Scientist: How does a minibinder grip a surface where greasy methionines, leucines and a tryptophan lie among charged side chains? That is the problem posed by this site on Fumarase E from Gammaproteobacteria.

The target sequence is: MATLTEDDVLEQLDAQDNLFSFMKTAHTILLQGIRQFLPSLFVDNDEEIVEYAVKPLLAQSGPLDDIDVALRLIYALGKMDKWLYADITHFSQFWHYLNEQDETPGFADDMTWDFISNVNSITRNAMLYDALKAMKFADFSVWSEARFSGMVKTALTLAVTTTLKELTP

The starting binder is: DEEEEEKEFIIILFILIIKNYKKQSGSRRSVEKLVRILVRRFFGDDVDDDDLDELVEMFLEEVLRN

Colleague: Every structure and change in binding here is predicted, not measured. Binder helix 1 lies against target M127, W143 and M151, while helix 2 covers target L10 and pairs charges with target D7, E11 and D14. Each round edits the parent sequence, the best design so far, and only an improvement replaces it.

Scientist: What comes of S to M at position 30 and F to Y at position 42, both in helix 2?

Colleague: Predicted affinity is far lower. S30 touches target E6 and D7, and F42 rests on target R147, G150 and M151. The variant cannot be placed reliably, so contacts do not reveal the cause.

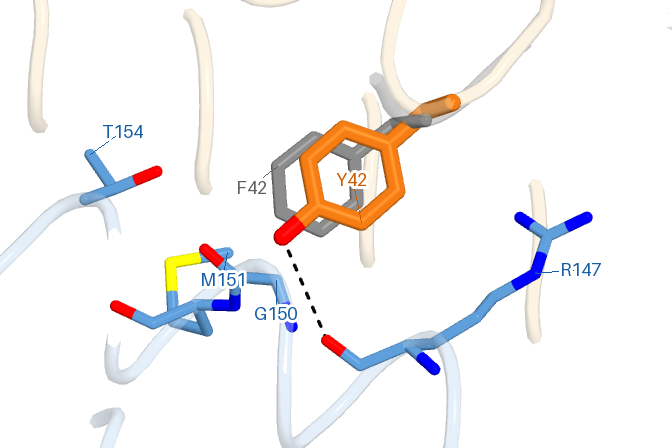
F to Y at position 42, old side chain gray and new orange, with target R147, G150, M151 and T154 in blue. Here and below, any dashes link polar atoms that lie close in one sampled model; the text follows the consensus of the predictions, so the two can differ.

Scientist: And F to V at position 9 with L to I at position 16, in helix 1?

Colleague: The pair is predicted to impair binding. They still touch target W143 and M127, respectively, but valine probably covers less tryptophan surface than a ring does.

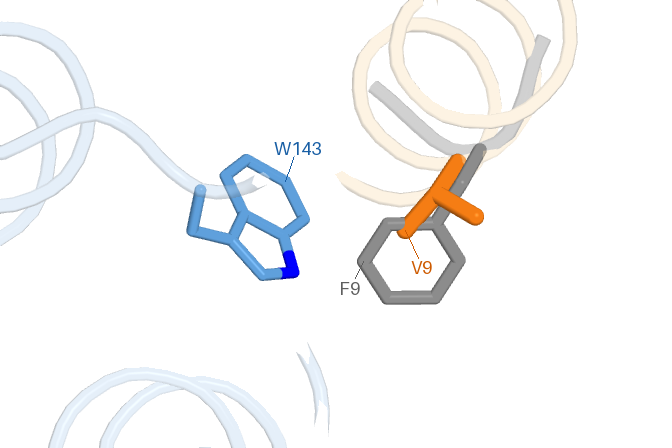
F to V at position 9, beside target W143.

Scientist: What about L to M at position 16 and R to Y at position 41?

Colleague: Predicted affinity decreases. M16 stays on target M127. In helix 2, tyrosine hydrogen-bonds to target D14 and K153 but gives up arginine's salt bridge to D14 and hydrogen bond to target T154, possibly a poor trade.

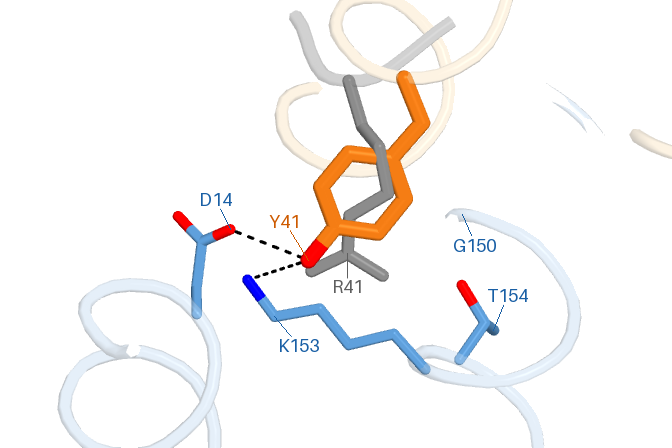
R to Y at position 41, with target D14, G150, K153 and T154.

Scientist: L to M at position 13, with L to T at position 16?

Colleague: Predicted affinity is essentially unchanged. In helix 1, M13 keeps target A131 but loses target M127 and M151, while T16 still reaches M127.

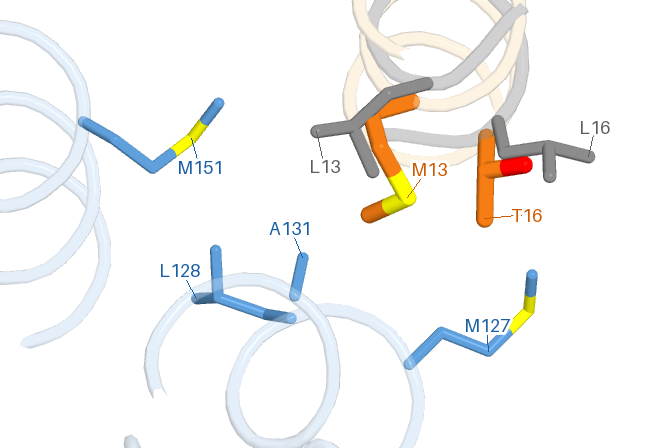
L to M at position 13 and L to T at position 16, near target M127, A131 and M151.

Scientist: F to Y at position 9, with L to Q at position 34?

Colleague: The predicted effect is strongly negative, and no dependable complex emerges. Both edits add polar groups at greasy contacts, F9 on target W143 and helix 2's L34 on target L10, which may be costly.

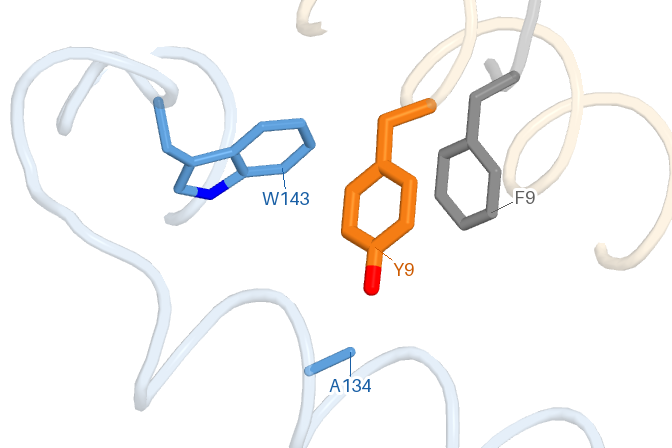
F to Y at position 9, beside target A134 and W143.

Scientist: How about F to W at position 9 and F to G at position 42?

Colleague: They are predicted to diminish binding. W9 keeps target W143 and adds A131. Glycine makes a backbone hydrogen bond to target R147 but loses all the ring's packing, the likelier cost.

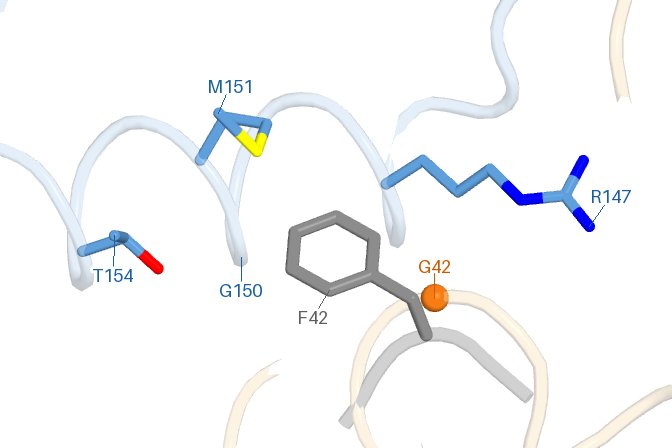
F to G at position 42, with target R147, G150 and M151.

Scientist: N to Q at position 20, with S to A at position 30?

Colleague: Predicted affinity is higher, so both enter the parent sequence. In helix 1, N20 only grazes target N125, whereas the longer glutamine hydrogen-bonds to it. A30 nestles against target E6 and D7, without the earlier backbone hydrogen bond, and binder Y21 loses target E6. Either edit could supply the gain.

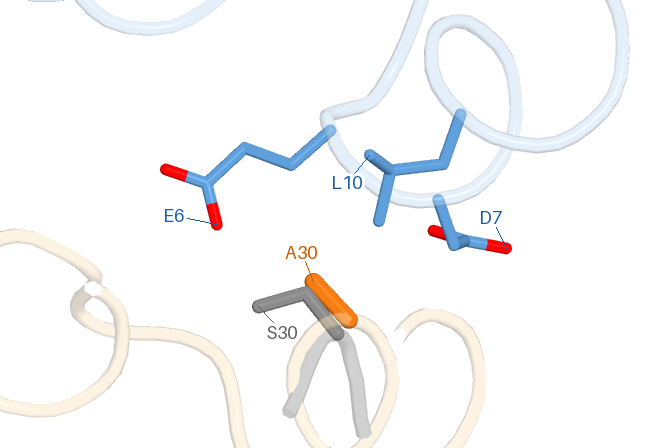
S to A at position 30, near target E6, D7 and L10.

Scientist: What does L to V at both positions 13 and 34 do?

Colleague: Predicted affinity decreases sharply, leaving no trustworthy placement. The shorter, branched valine suits helices less and may fall short of the leucines' partners: target A131 and M151 for position 13, target L10 for position 34.

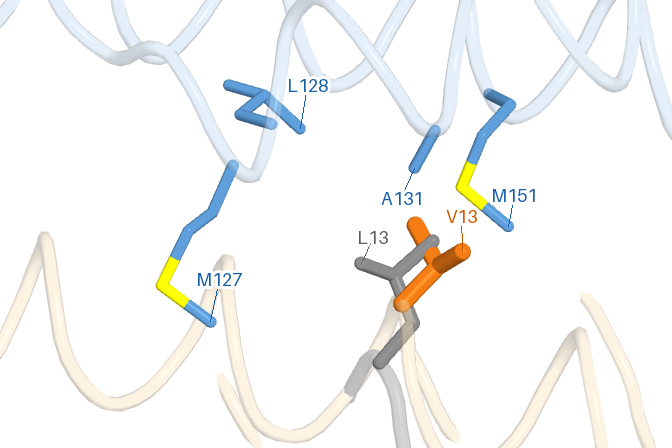
L to V at position 13, near target M127, A131 and M151.

Scientist: I to Y at position 10, with L to R at position 34?

Colleague: This round is predicted to impair binding severely. Helix 1's I10 touches target W143, and L34 touches target L10. The new arrangement is uncertain, but bulk or charge could disrupt those nonpolar contacts.

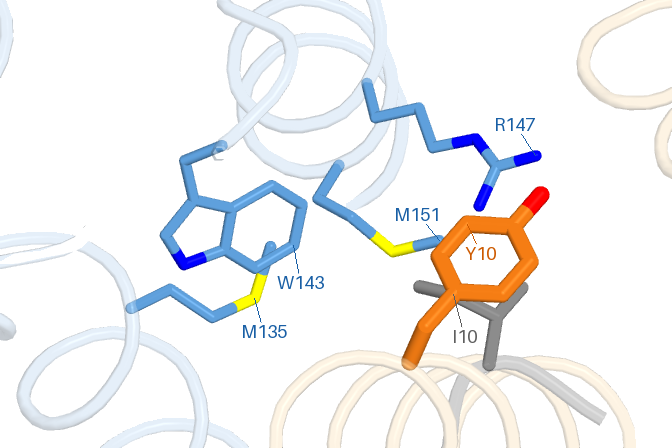
I to Y at position 10, near target M135, W143 and R147.

Scientist: L to I at position 13, with F to Y at position 42?

Colleague: Predicted affinity is lower. Both positions stop packing against target M151, and binder I17 loses target M127. Tyrosine's hydrogen bonds to the target backbone at R147 and M151 apparently do not compensate.

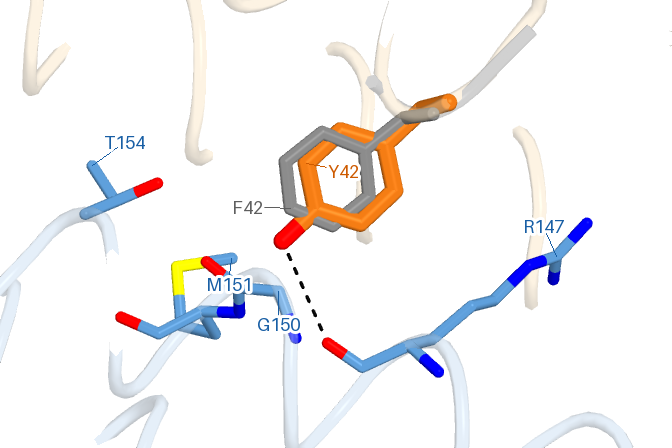
F to Y at position 42, with target R147, G150 and M151.

Scientist: And I to L at both positions 10 and 17, in helix 1?

Colleague: Together they are predicted to boost binding, and both carry forward. Binder L10 adds target R147 to its W143 contact, L17 adds target L128 to M127, and L13 regains target M127. Leucine's shape seems to fit this patch better.

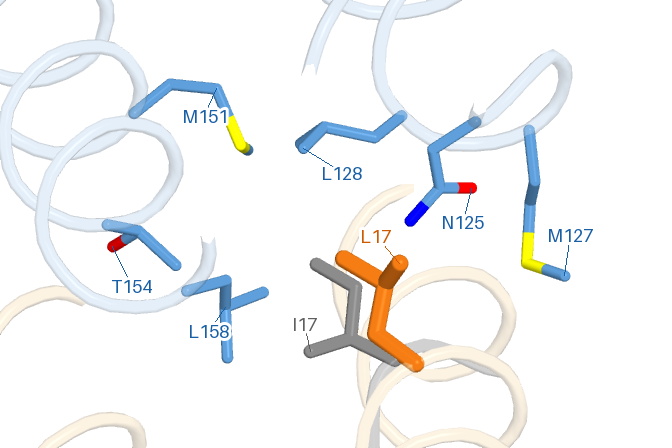
I to L at position 17, near target M127, L128 and L158.

Scientist: E to K at position 6, with A to Y at position 30?

Colleague: Predicted affinity is much lower, with no credible bound structure. In helix 1, binder E6 forms a salt bridge with target R147, which lysine would presumably repel. Tyrosine may crowd target E6 and D7, where alanine fits.

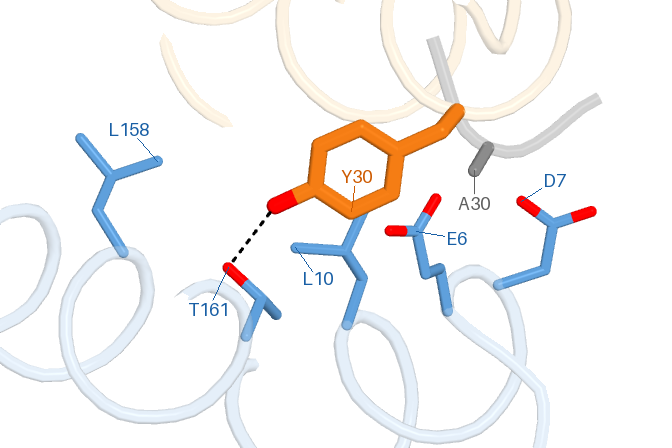
A to Y at position 30, near target E6, D7 and L10.

Scientist: L to V at position 16, with R to K at position 29?

Colleague: The predicted effect is neutral. V16 still touches target M127, and lysine, in helix 2, preserves the salt bridge to target D7.

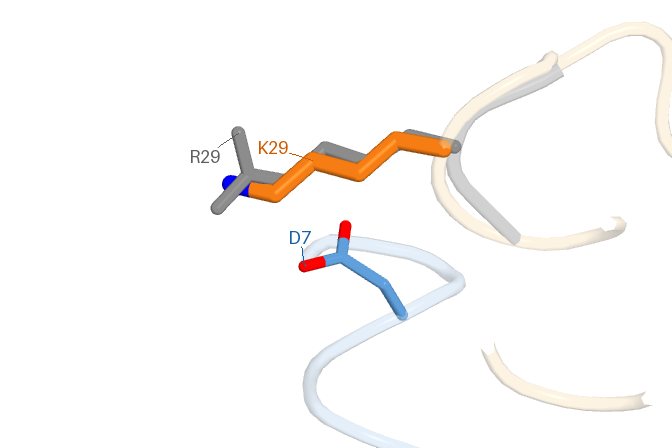
R to K at position 29, beside target D7.

Scientist: What of F to T at position 14 and Q to L at position 20?

Colleague: Predicted affinity holds about level. Position 14 loses target M151, while L20 trades the hydrogen bond for packing against target N125 and L128. Neighbouring helix 1 contacts shift, with L17 reaching target M151, perhaps compensating.

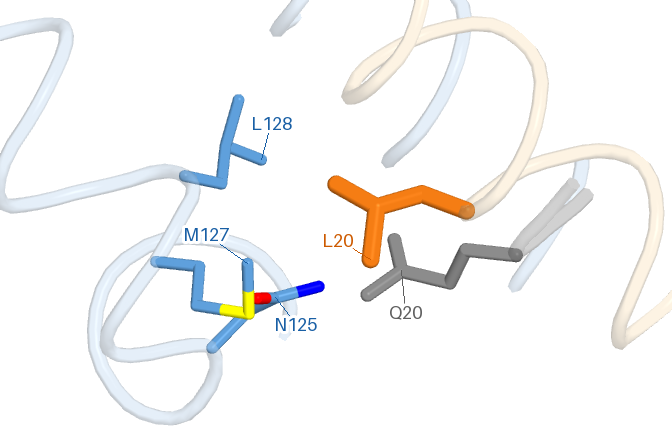
Q to L at position 20, with target N125, M127 and L128.

Scientist: L to I at position 13, with F to H at position 42?

Colleague: Predicted binding barely changes. I13 loses target M127 and M151. Histidine also loses M151, but keeps target G150 and hydrogen-bonds to target T154 and R147, so gains may cancel losses.

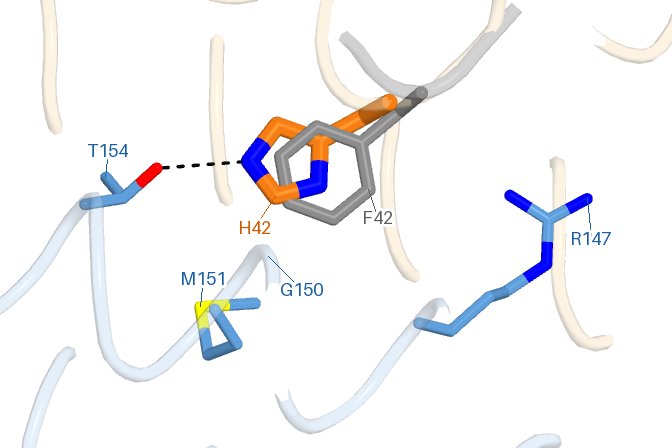
F to H at position 42, with target R147, G150 and T154.

Scientist: L to A at position 16, with K to R at position 33?

Colleague: Predicted affinity stays similar. Even alanine reaches target M127. In helix 2, arginine keeps the salt bridge to target E11 and adds one to D7, without net benefit for the pair.

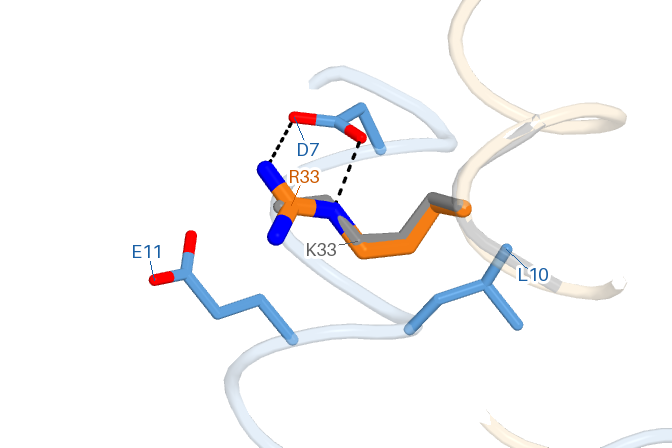
K to R at position 33, with target D7, L10 and E11.

Scientist: E to D at position 2, with L to F at position 38?

Colleague: The predicted effect is negative. Early in helix 1, the shorter aspartate loses target V142. In helix 2, phenylalanine touches target T154 as leucine does, so contacts leave its role unclear.

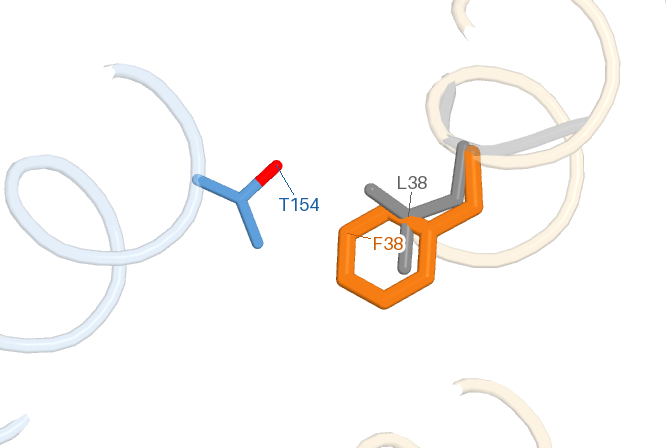
L to F at position 38, beside target T154.

Scientist: Y to D at position 21, with I to V at position 37?

Colleague: They are predicted to diminish binding greatly, and the binder's placement becomes doubtful. Helix 1's Y21 rests on target T161, and helix 2's I37 on target L10 and D14. Both edits shrink side chains, and aspartate may repel target E6.

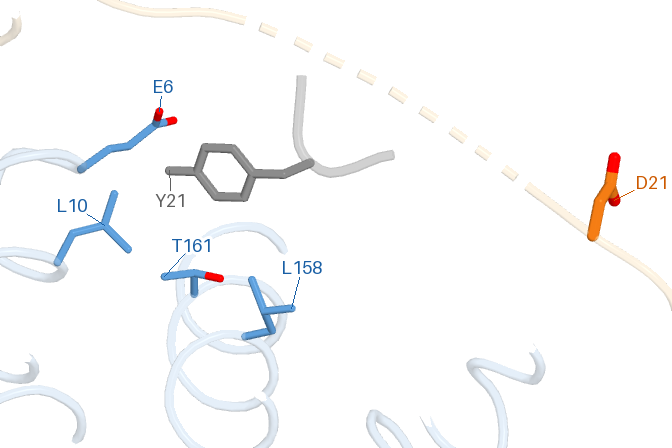
Y to D at position 21, overlaid on the parent's pose, with target E6, L10, L158 and T161.

Scientist: E to L at position 6, with F to H at position 42?

Colleague: This pair is predicted to improve binding and is kept. L6 packs against target V142 as well as W143 and R147, while binder E3 takes over the salt bridge to R147. Histidine trades some packing for a hydrogen bond to target T154. Its earlier neutral round suggests leucine matters here, though neither edit is isolated.

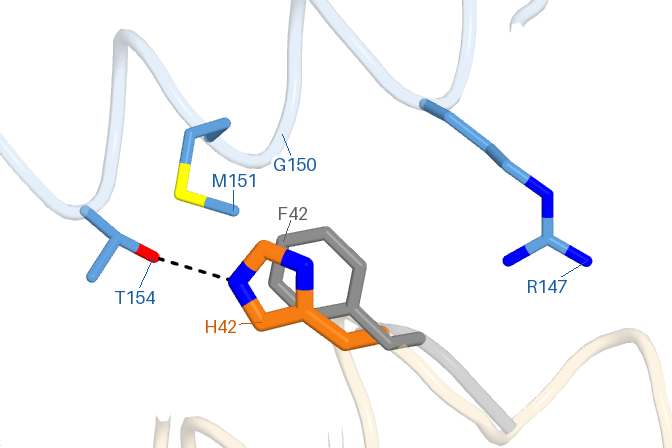
F to H at position 42, with target R147, G150 and T154.

Scientist: Which design is best overall?

Colleague: That one, with predicted affinity far higher than the start's. It carries L6, L10, L17, Q20, A30 and H42: DEEEELKEFLIILFILLIKQYKKQSGSRRAVEKLVRILVRRHFGDDVDDDDLDELVEMFLEEVLRN

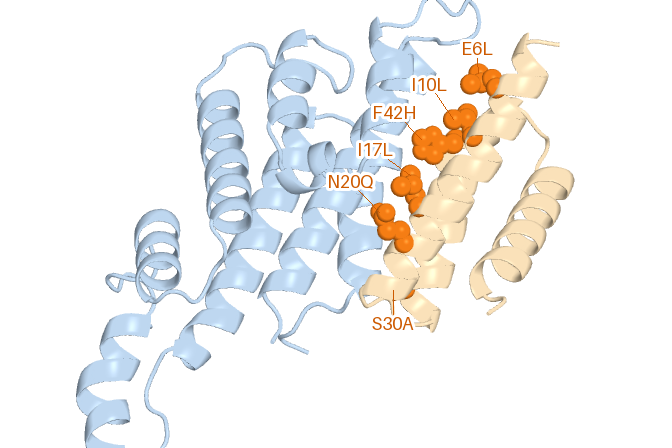
The final complex, target pale blue and binder pale orange, with changed side chains as orange spheres.

Scientist: So what does this target want from a binder?

Colleague: The predictions favor a nonpolar helix 1 face along target M127, W143 and M151, with leucines at binder positions 6, 10, 13 and 17 and phenylalanine at 9. On helix 2, they favor small A30, L34 and I37 over target L10, and positive charges at 29, 33 and 41 facing target D7, E11 and D14. Binder Q20 and H42 supply hydrogen bonds, Y21 adds packing, and position 16 tolerates smaller residues.

Because edits come in pairs, individual blame is tentative, but the predictions disfavor bulk at binder position 30, replacing L34, lysine at 6, aspartate at 21, tyrosine at 41, and tyrosine or glycine at 42.